Client: The target is bacteriophage lambda head decoration protein D: MSELSKSLGTMEYDGLIADINPKLVVSGGTLRKLGAAGTIKRGTILAKSGGTAGDNKLVALGTAASGDTETLTAYAILCDDVEVGTTDDVTVPVYLAGCFNLNKCVTINDHTITEAEKDALRNGGIFFKAAAPAL

The starting antibody Fv, numbered sequentially along each chain, is: VH: EVQLVQSGAEVKKPGSSVKVSCKASGGIFGDYQYSWVRQAPGQGLEWMGVIIPSADIINYAQKFQGRVTITADESTSTAYMELSSLRSEDTAVYYCARRPLIELENTDIYWGQGTLVTVSS VL: NFMLTQPHSVSESPGKTVTISCTRSSGSIGGSNVQWYQQRPGSAPTTVIYENTKRNSGVPDRFSGSIDSSSNSASLTISGLKTEDEADYYCQSSEPFSGARVFGGGTKLTVL

Modelled complex:
């Protein structure tokens, strides 16, 4: 069983990955522990915490910044569903680059994905196909 | 012109089921999430569930888990809510609401006109 | 899940300012987006505020939304009250990951 085989199988079932080009890049990413335990779903867009109060950890896009000095920049896409608790951060596979279907991506808190967030993802190598599905 | 047009009022007997439709116009169907909310006579708004058709995500309020089924048909741009094992306390106006997943020129949240479902013996 | 508590009713004179509170029982109010809906008698709800502070199209700028983390509450403020503002107002928020949405009990605004 290979990483490539698993990725292609997942793409066939859920449509998150829109194209095999540009090539997927998967890396480890540290998800910040939560205030209450939860499941972060595959395809969730992840923001990286920066700024003076930042901790370089990943949170689901739609998470509120902690005060004025934390910046949350759209950064990655979660590879698989992950349980995250209240005591420990979790290091998990994330997509850093590739071509994805934006409307298959997930945010929390009824957050609407902005043009600035899409641009931040593109700068890091995450590209999106057109919003409308081909017929 | 954004519109959410719901199916007409229904009268049902206890123990039966009802399926309410919500046909969306304006925008690309898969760019939105669709919620179902009901309002019993003289009461407040009560969330029933949400579907995000593009991501295959469906969440139900715990109160309705096991009785409600929310579906969507992208080819007809229509969301559906089916409530089974109806009781008299399910008498309410049922609303659909649409919210964008992505920043669009029109980011407004829209509501359907409502569908009165009356459950009486 | 959590609860959102609103006053049952508020009243104020035309031209004045009213604030409707929405207090969250558990979890941070700022951890999720808050929406505000207006419902006139016999009509479907309409959206006034989404994402804490943003107005839906056509909503006058005398309607504003805010968050107060110290009281764990959201507020809808309506300045320059008009008789047409008389309606029921509902706040709504969510659980971040389960996706459960919760409405407040609603507030009847009377403009006297």
């Amino acid at each position: 069983m290979s990483e490539l085989s698993k990725s292609l199988g997942t793409m066939e079932y859920d449509g998150l990955i829109a194209d095999i080009n540009p090539k997927l890049v998967v890396s480890g990413g540290t998800l910040r522990k939560l205030g209450a335990a939860g499941t972060i779903k595959r395809g969730t867009i992840l923001a990286k915490s920066g700024g003076t109060a930042g901790d370089n950890k990943l949170v689901a896009l739609g998470t509120a910044a902690s005060g004025d000095t934390e910046t949350l920049t759209a950064y990655a896409i979660l590879c698989d569903d992950v349980e995250v608790g209240t005591t420990d951060d979790v290091t998990v596979p994330v997509y850093l680059a590739g071509c994805f279907n934006l409307n298959k991506c997930v945010t929390i808190n009824d957050h609407t994905i902005t043009e600035a967030e899409k641009d931040a993802l593109r700068n890091g190598g995450i590209f999106f196909k057109a919003a409308a599905p081909a017929l | 012109e954004v519109q959410l047009v719901q199916s007409g009022a229904e009268v049902k007997k206890p123990g039966s089921s009802v399926k309410v439709s919500c046909k969306a116009s304006g925008g690309i169907f898969g760019d939105y999430q669709y919620s179902w909310v009901r309002q019993a006579p003289g009461q407040g708004l009560e969330w029933m569930g949400v579907i995000i058709p593009s991501a295959d995500i469906i969440n139900y309020a715990q109160k309705f888990q096991g009785r409600v089924t929310i579906t969507a048909d992208e080819s007809t741009s229509t969301a559906y809510m089916e409530l089974s094992s109806l009781r008299s306390e399910d008498t309410a106006v049922y609303y659909c609401a649409r919210r964008p997943l992505i920043e669009l020129e029109n980011t407004d949240i829209y509501w359907g006109q409502g569908t009165l479902v009356t459950v009486s013996s | 899940n959590f609860m959102l508590t609103q006053p049952h009713s508020v009243s104020e004179s035309p031209g004045k300012t009213v604030t409707i509170s929405c207090t969250r029982s558990s979890g941070s109010i700022g951890g999720s987006n808050v929406q505000w809906y207006q419902q006139r008698p016999g009509s479907a709800p309409t959206t006034v505020i989404y994402e804490n502070t943003k107005r839906n199209s056509g909503v006058p700028d005398r309607f504003s939304g805010s968050i107060d983390s110290s009281s764990n509450s959201a507020s809808l403020t309506i300045s320059g009250l008009k008789t047409e503002d008389e309606a029921d107002y509902y706040c709504q928020s969510s659980e971040p990951f389960s996706g459960a949405r919760v409405f407040g009990g609603g507030t009847k605004l009377t403009v006297l």

Consultant: Every structure and outcome here comes from a computational prediction, not from an experiment.

Client: What does VL Ser94→Asn, in CDR-L3, do?

Consultant: Predicted binding is greatly reduced. The serine only grazes target Asn109 and Asp110, and with asparagine the antibody has no reliable placement. Such faint contacts do not explain so large a loss.

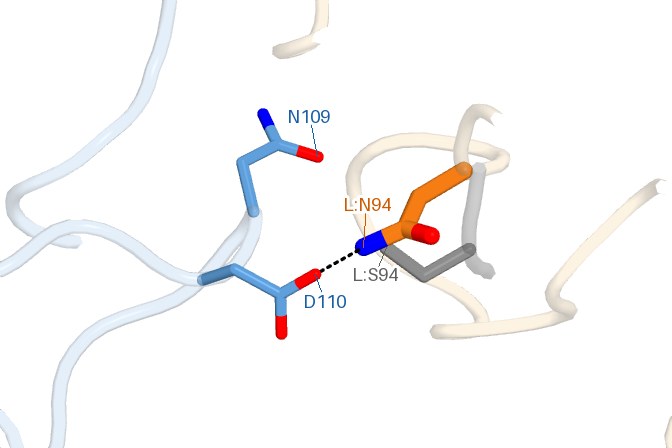
VL Ser94→Asn beside target Asn109 and Asp110, with the old side chain gray, the new one orange and target residues blue. Each close-up shows one of several predicted models, with close polar atoms joined by dashes; the description keeps to bonds found in a majority of the models.

Client: And VL Pro96→His, in the same loop?

Consultant: Predicted binding is much weaker. Proline rests against target Asn109, whereas the histidine variant cannot be docked with confidence. The proline ring may both supply a compact contact and hold CDR-L3 in shape.

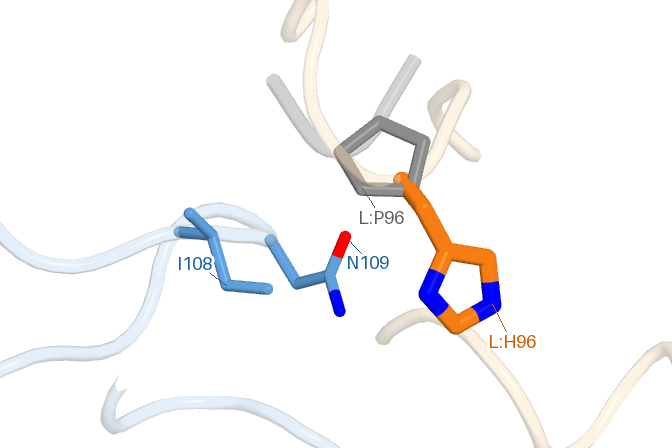
VL Pro96→His with target Ile108 and Asn109.

Client: What about VH Arg99→Tyr, in CDR-H3?

Consultant: It sharply reduces predicted binding. Arginine lies against target Asp110 and hydrogen-bonds to its backbone. Tyrosine's contacts are uncertain, but a rigid, neutral ring is probably a poor substitute for a flexible, positive side chain beside this acid.

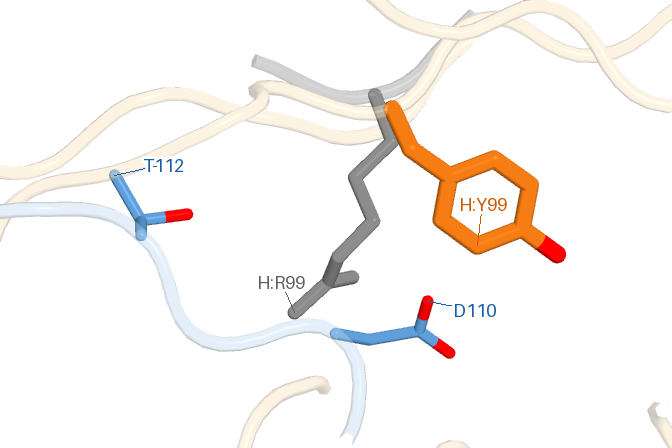
VH Arg99→Tyr overlaid on the earlier design's pose, with target Asp110 and Thr112.

Client: How does VH Glu103→Gly, further along CDR-H3, fare?

Consultant: Predicted binding is far weaker. The glutamate makes a backbone-to-backbone hydrogen bond with target Ile113, leans on Thr114 and hydrogen-bonds to the backbone of Glu115. The variant yields no dependable complex. Glycine removes the side chain and may loosen the loop too much for that backbone pairing.

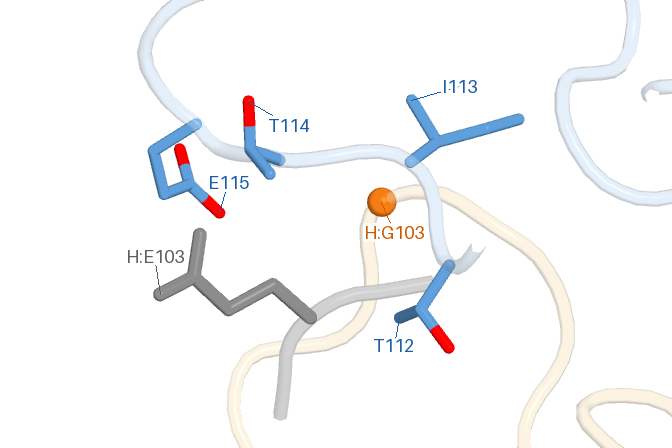
VH Glu103→Gly overlaid on the earlier design's pose, with target Thr112, Ile113, Thr114 and Glu115.

Client: What happens with VH Asp31→Arg, in CDR-H1?

Consultant: Predicted binding is improved, and this variant replaces the starting design as the template for the next step. Aspartate brushes target Asn103, while arginine brushes both Asn103 and Ala130. Longer reach or the reversed charge may help, though these light contacts do not establish a cause.

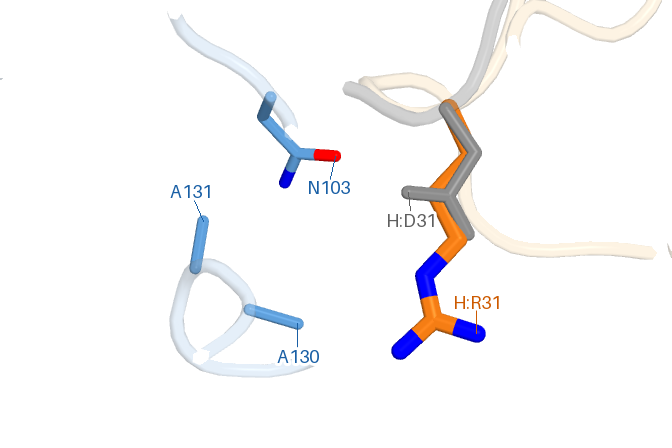
VH Asp31→Arg with target Asn103, Ala130 and Ala131.

Client: On that template, what does VL Ser32→Tyr do in CDR-L1?

Consultant: It gives stronger predicted binding and joins the template. The serine, which hydrogen-bonds to target Asn109 in the starting design, by now only skims it, and tyrosine does the same. The gain appears elsewhere, as VL Pro96 settles against target Ile108. The larger residue may therefore act indirectly, by adjusting how the VL loops sit.

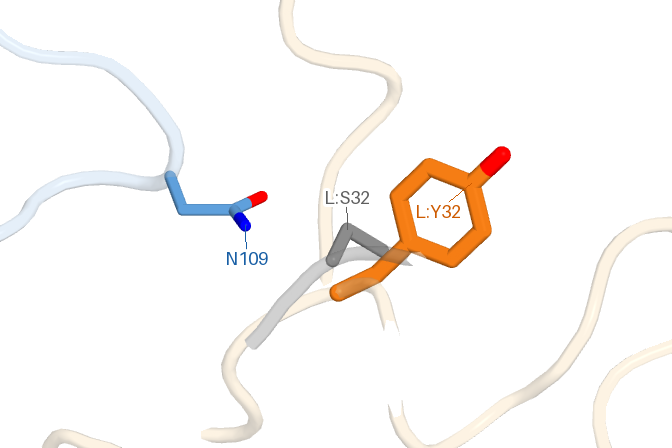
VL Ser32→Tyr with target Asn109.

Client: And VL Glu51→Phe, in CDR-L2?

Consultant: Predicted binding is heavily reduced. Glutamate sits against target His111 and hydrogen-bonds both to it and to the backbone of Thr112. The variant's placement is unreliable, plausibly because a phenyl ring cannot accept those hydrogen bonds.

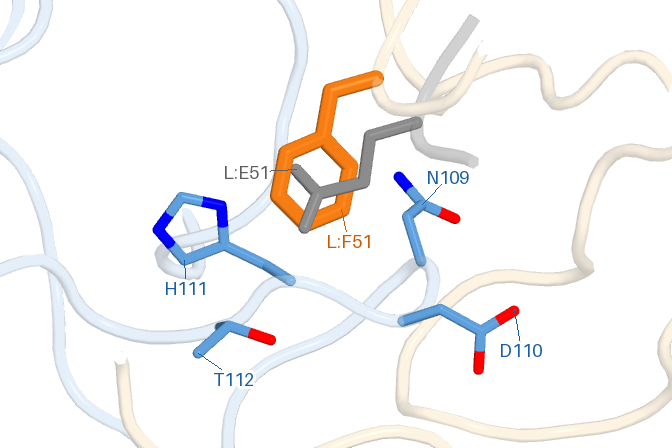
VL Glu51→Phe with target Asn109, Asp110, His111 and Thr112.

Client: What comes of VL Asn33→Asp, in CDR-L1?

Consultant: Much weaker predicted binding. Asparagine nestles against target Asn109 and hydrogen-bonds to its backbone, while aspartate gives no trustworthy arrangement. The two are nearly the same shape, so the likely problem is losing the amide's hydrogen-bond donor or adding negative charge near target Asp110.

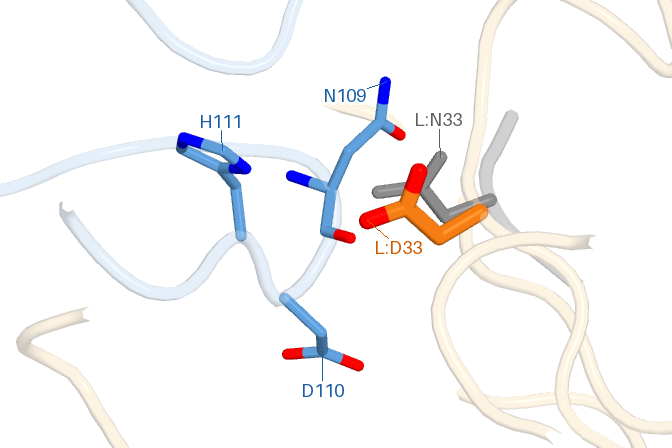
VL Asn33→Asp overlaid on the template's pose, with target Asn109, Asp110 and His111.

Client: How about VH Arg99→Gln?

Consultant: Predicted binding is greatly reduced. In this template, arginine forms a salt bridge with target Asp110 and hydrogen-bonds to Thr112 and the backbones of Asp110 and His111. Glutamine, like tyrosine, leaves the docking uncertain. Both can hydrogen-bond, which suggests that the position also needs arginine's charge and reach.

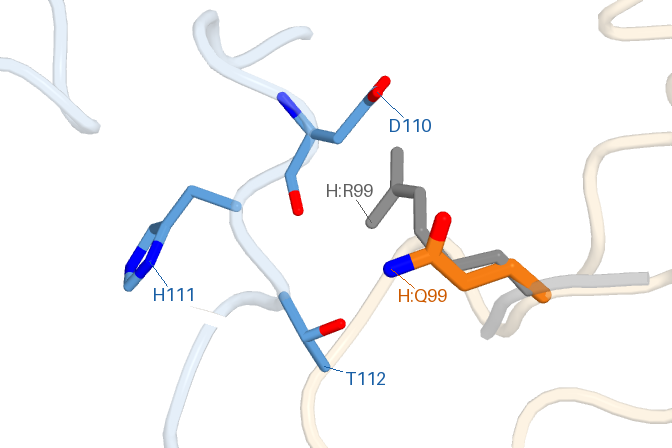
VH Arg99→Gln overlaid on the template's pose, with target Asp110, His111 and Thr112.

Client: What does VH Ile102→Trp do in CDR-H3?

Consultant: It makes predicted binding far weaker. Isoleucine has a hydrophobic contact with target Leu102, and no convincing complex emerges with tryptophan. Its double ring may simply be too large for the space.

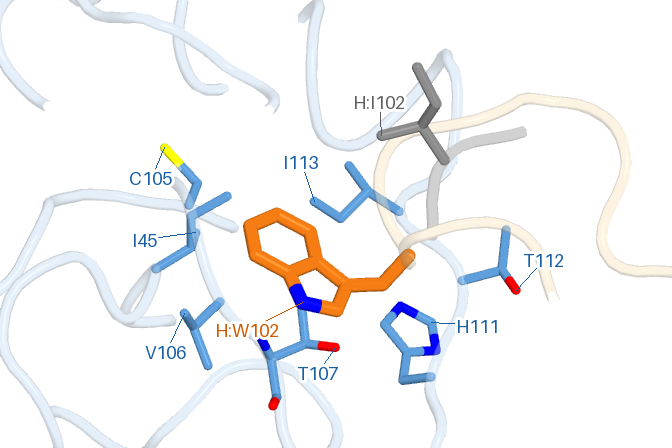
VH Ile102→Trp overlaid on the template's pose, with target residues including Ile45, Val106, His111 and Ile113.

Client: And VH Gln33→His, in CDR-H1?

Consultant: Predicted binding is reduced. Glutamine hydrogen-bonds to target Asp110, whereas histidine hardly reaches it. The stiffer ring presumably cannot put a donor in the same place.

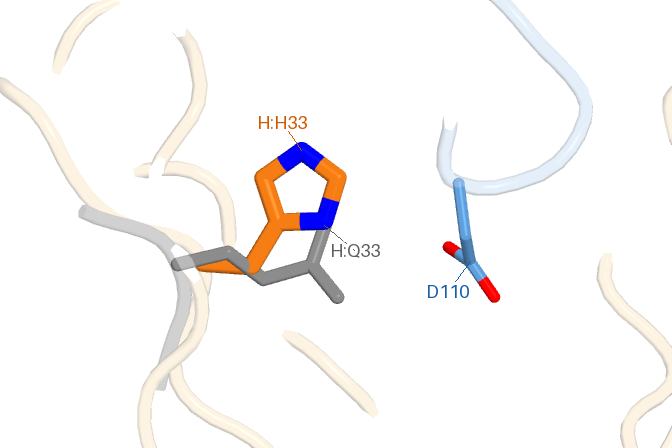
VH Gln33→His with target Asp110.

Client: What about VH Gln33→Lys?

Consultant: Predicted binding is much weaker than the template's. Lysine replaces the hydrogen bond with a salt bridge to target Asp110, but VH Arg99 loses its own bridge to that residue and its hydrogen bond to target Thr112. The two positive side chains appear to compete, so an attractive new contact costs an established network.

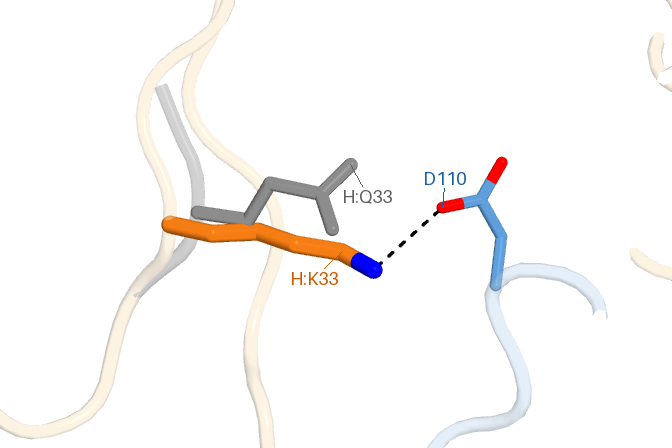
VH Gln33→Lys with target Asp110.

Client: How does VH Glu103→Tyr turn out?

Consultant: Predicted binding is sharply reduced. Glutamate keeps its contacts along target Ile113 to Glu115, despite lying near the negative charge of Glu115. Tyrosine would remove that repulsion, yet the variant has no credible placement. Together with the glycine result, this suggests that glutamate's fit and hydrogen bonding outweigh the charge penalty.

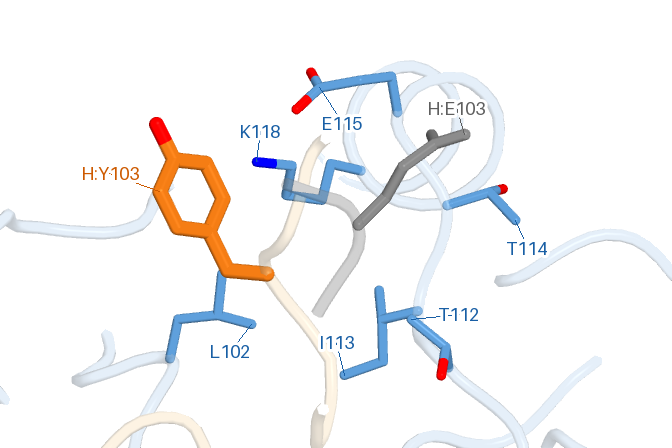
VH Glu103→Tyr overlaid on the template's pose, with target Leu102, Thr112 to Glu115, and Lys118.

Client: What does VL Ser94→Asn do on the current template?

Consultant: Predicted binding is improved, and the mutation is carried forward. Where serine only grazes target Asn109, asparagine fits against it and forms a hydrogen bond. The same mutation fares very badly in the first step, before VH Asp31→Arg + VL Ser32→Tyr are present. That background may position the loop so the longer amide can engage, but these steps do not separate the two mutations' roles in the reversal.

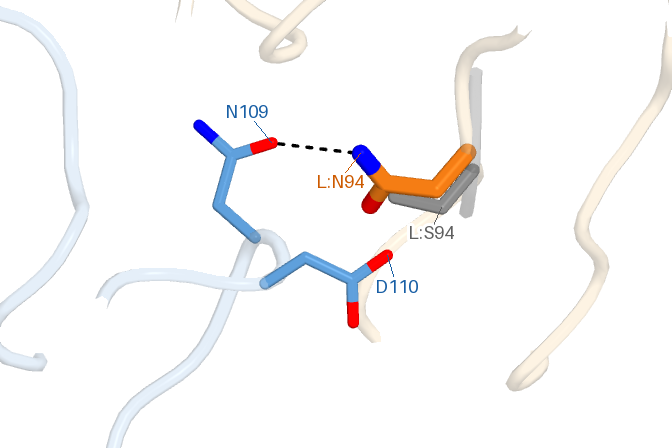
VL Ser94→Asn with target Asn109 and Asp110.

Client: And VH Ile102→Val?

Consultant: Predicted binding is essentially unchanged, so the template keeps isoleucine. Valine retains the contact with target Leu102 and also meets Ile113 and Lys118, without evident benefit. The site seems to accept a slightly smaller branched side chain far more readily than tryptophan.

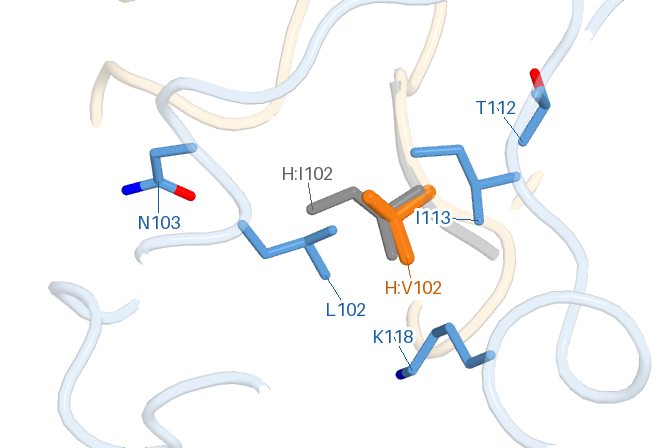
VH Ile102→Val with target Leu102, Asn103, Thr112, Ile113 and Lys118.

Client: Which design is best overall?

Consultant: The one carrying VH Asp31→Arg + VL Ser32→Tyr + VL Ser94→Asn. Its predicted binding is far stronger than the starting design's, and its interface is modelled with confidence.

Its sequence is: VH: EVQLVQSGAEVKKPGSSVKVSCKASGGIFGRYQYSWVRQAPGQGLEWMGVIIPSADIINYAQKFQGRVTITADESTSTAYMELSSLRSEDTAVYYCARRPLIELENTDIYWGQGTLVTVSS VL: NFMLTQPHSVSESPGKTVTISCTRSSGSIGGYNVQWYQQRPGSAPTTVIYENTKRNSGVPDRFSGSIDSSSNSASLTISGLKTEDEADYYCQSNEPFSGARVFGGGTKLTVL

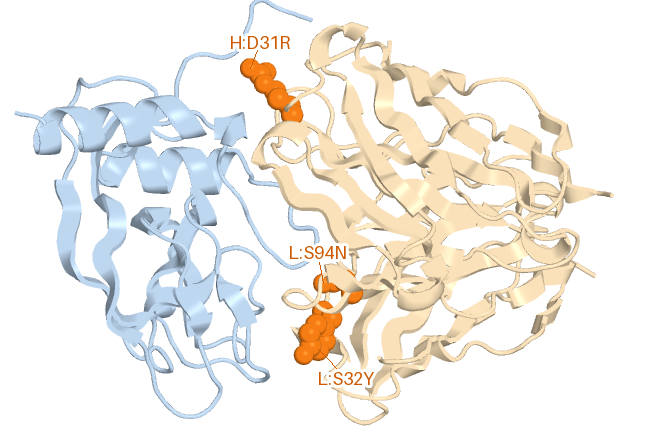
The whole final complex, with the target pale blue, the binder pale orange and side chains that differ from the start as orange spheres.

Client: So what does this target want from a binder?

Consultant: The predictions favor precise polar partners for the target loop from Asn109 to Thr114. Target Asn109 is best served by amides at VL Asn33 and, in a suitable background, VL Asn94, with VL Pro96 alongside. Target Asp110 takes salt bridges from VH Arg99 and VL Arg101, and a hydrogen bond from neutral VH Gln33. VL Glu51 supplies acceptors for target His111 and Thr112, while the backbones of VH Leu101 and VH Glu103 pair with target Ile113.

Around that core, the predictions favor a modest branched hydrophobe at VH 102, arginine at VH 31 and tyrosine at VL 32. VL Phe97 covers target Leu34, Ile40 and Ile108, and VH Ser54 and VH Ile57 meet target Asn103 and Lys41 respectively, though no step tests these three.

They argue against bulky rings at VH 99, VH 102, VH 103 or VL 51, histidine at VL 96 or VH 33, glycine at VH 103 and an acid at VL 33. They also favor keeping the charge of VH Arg99 and placing no rival positive charge at VH 33.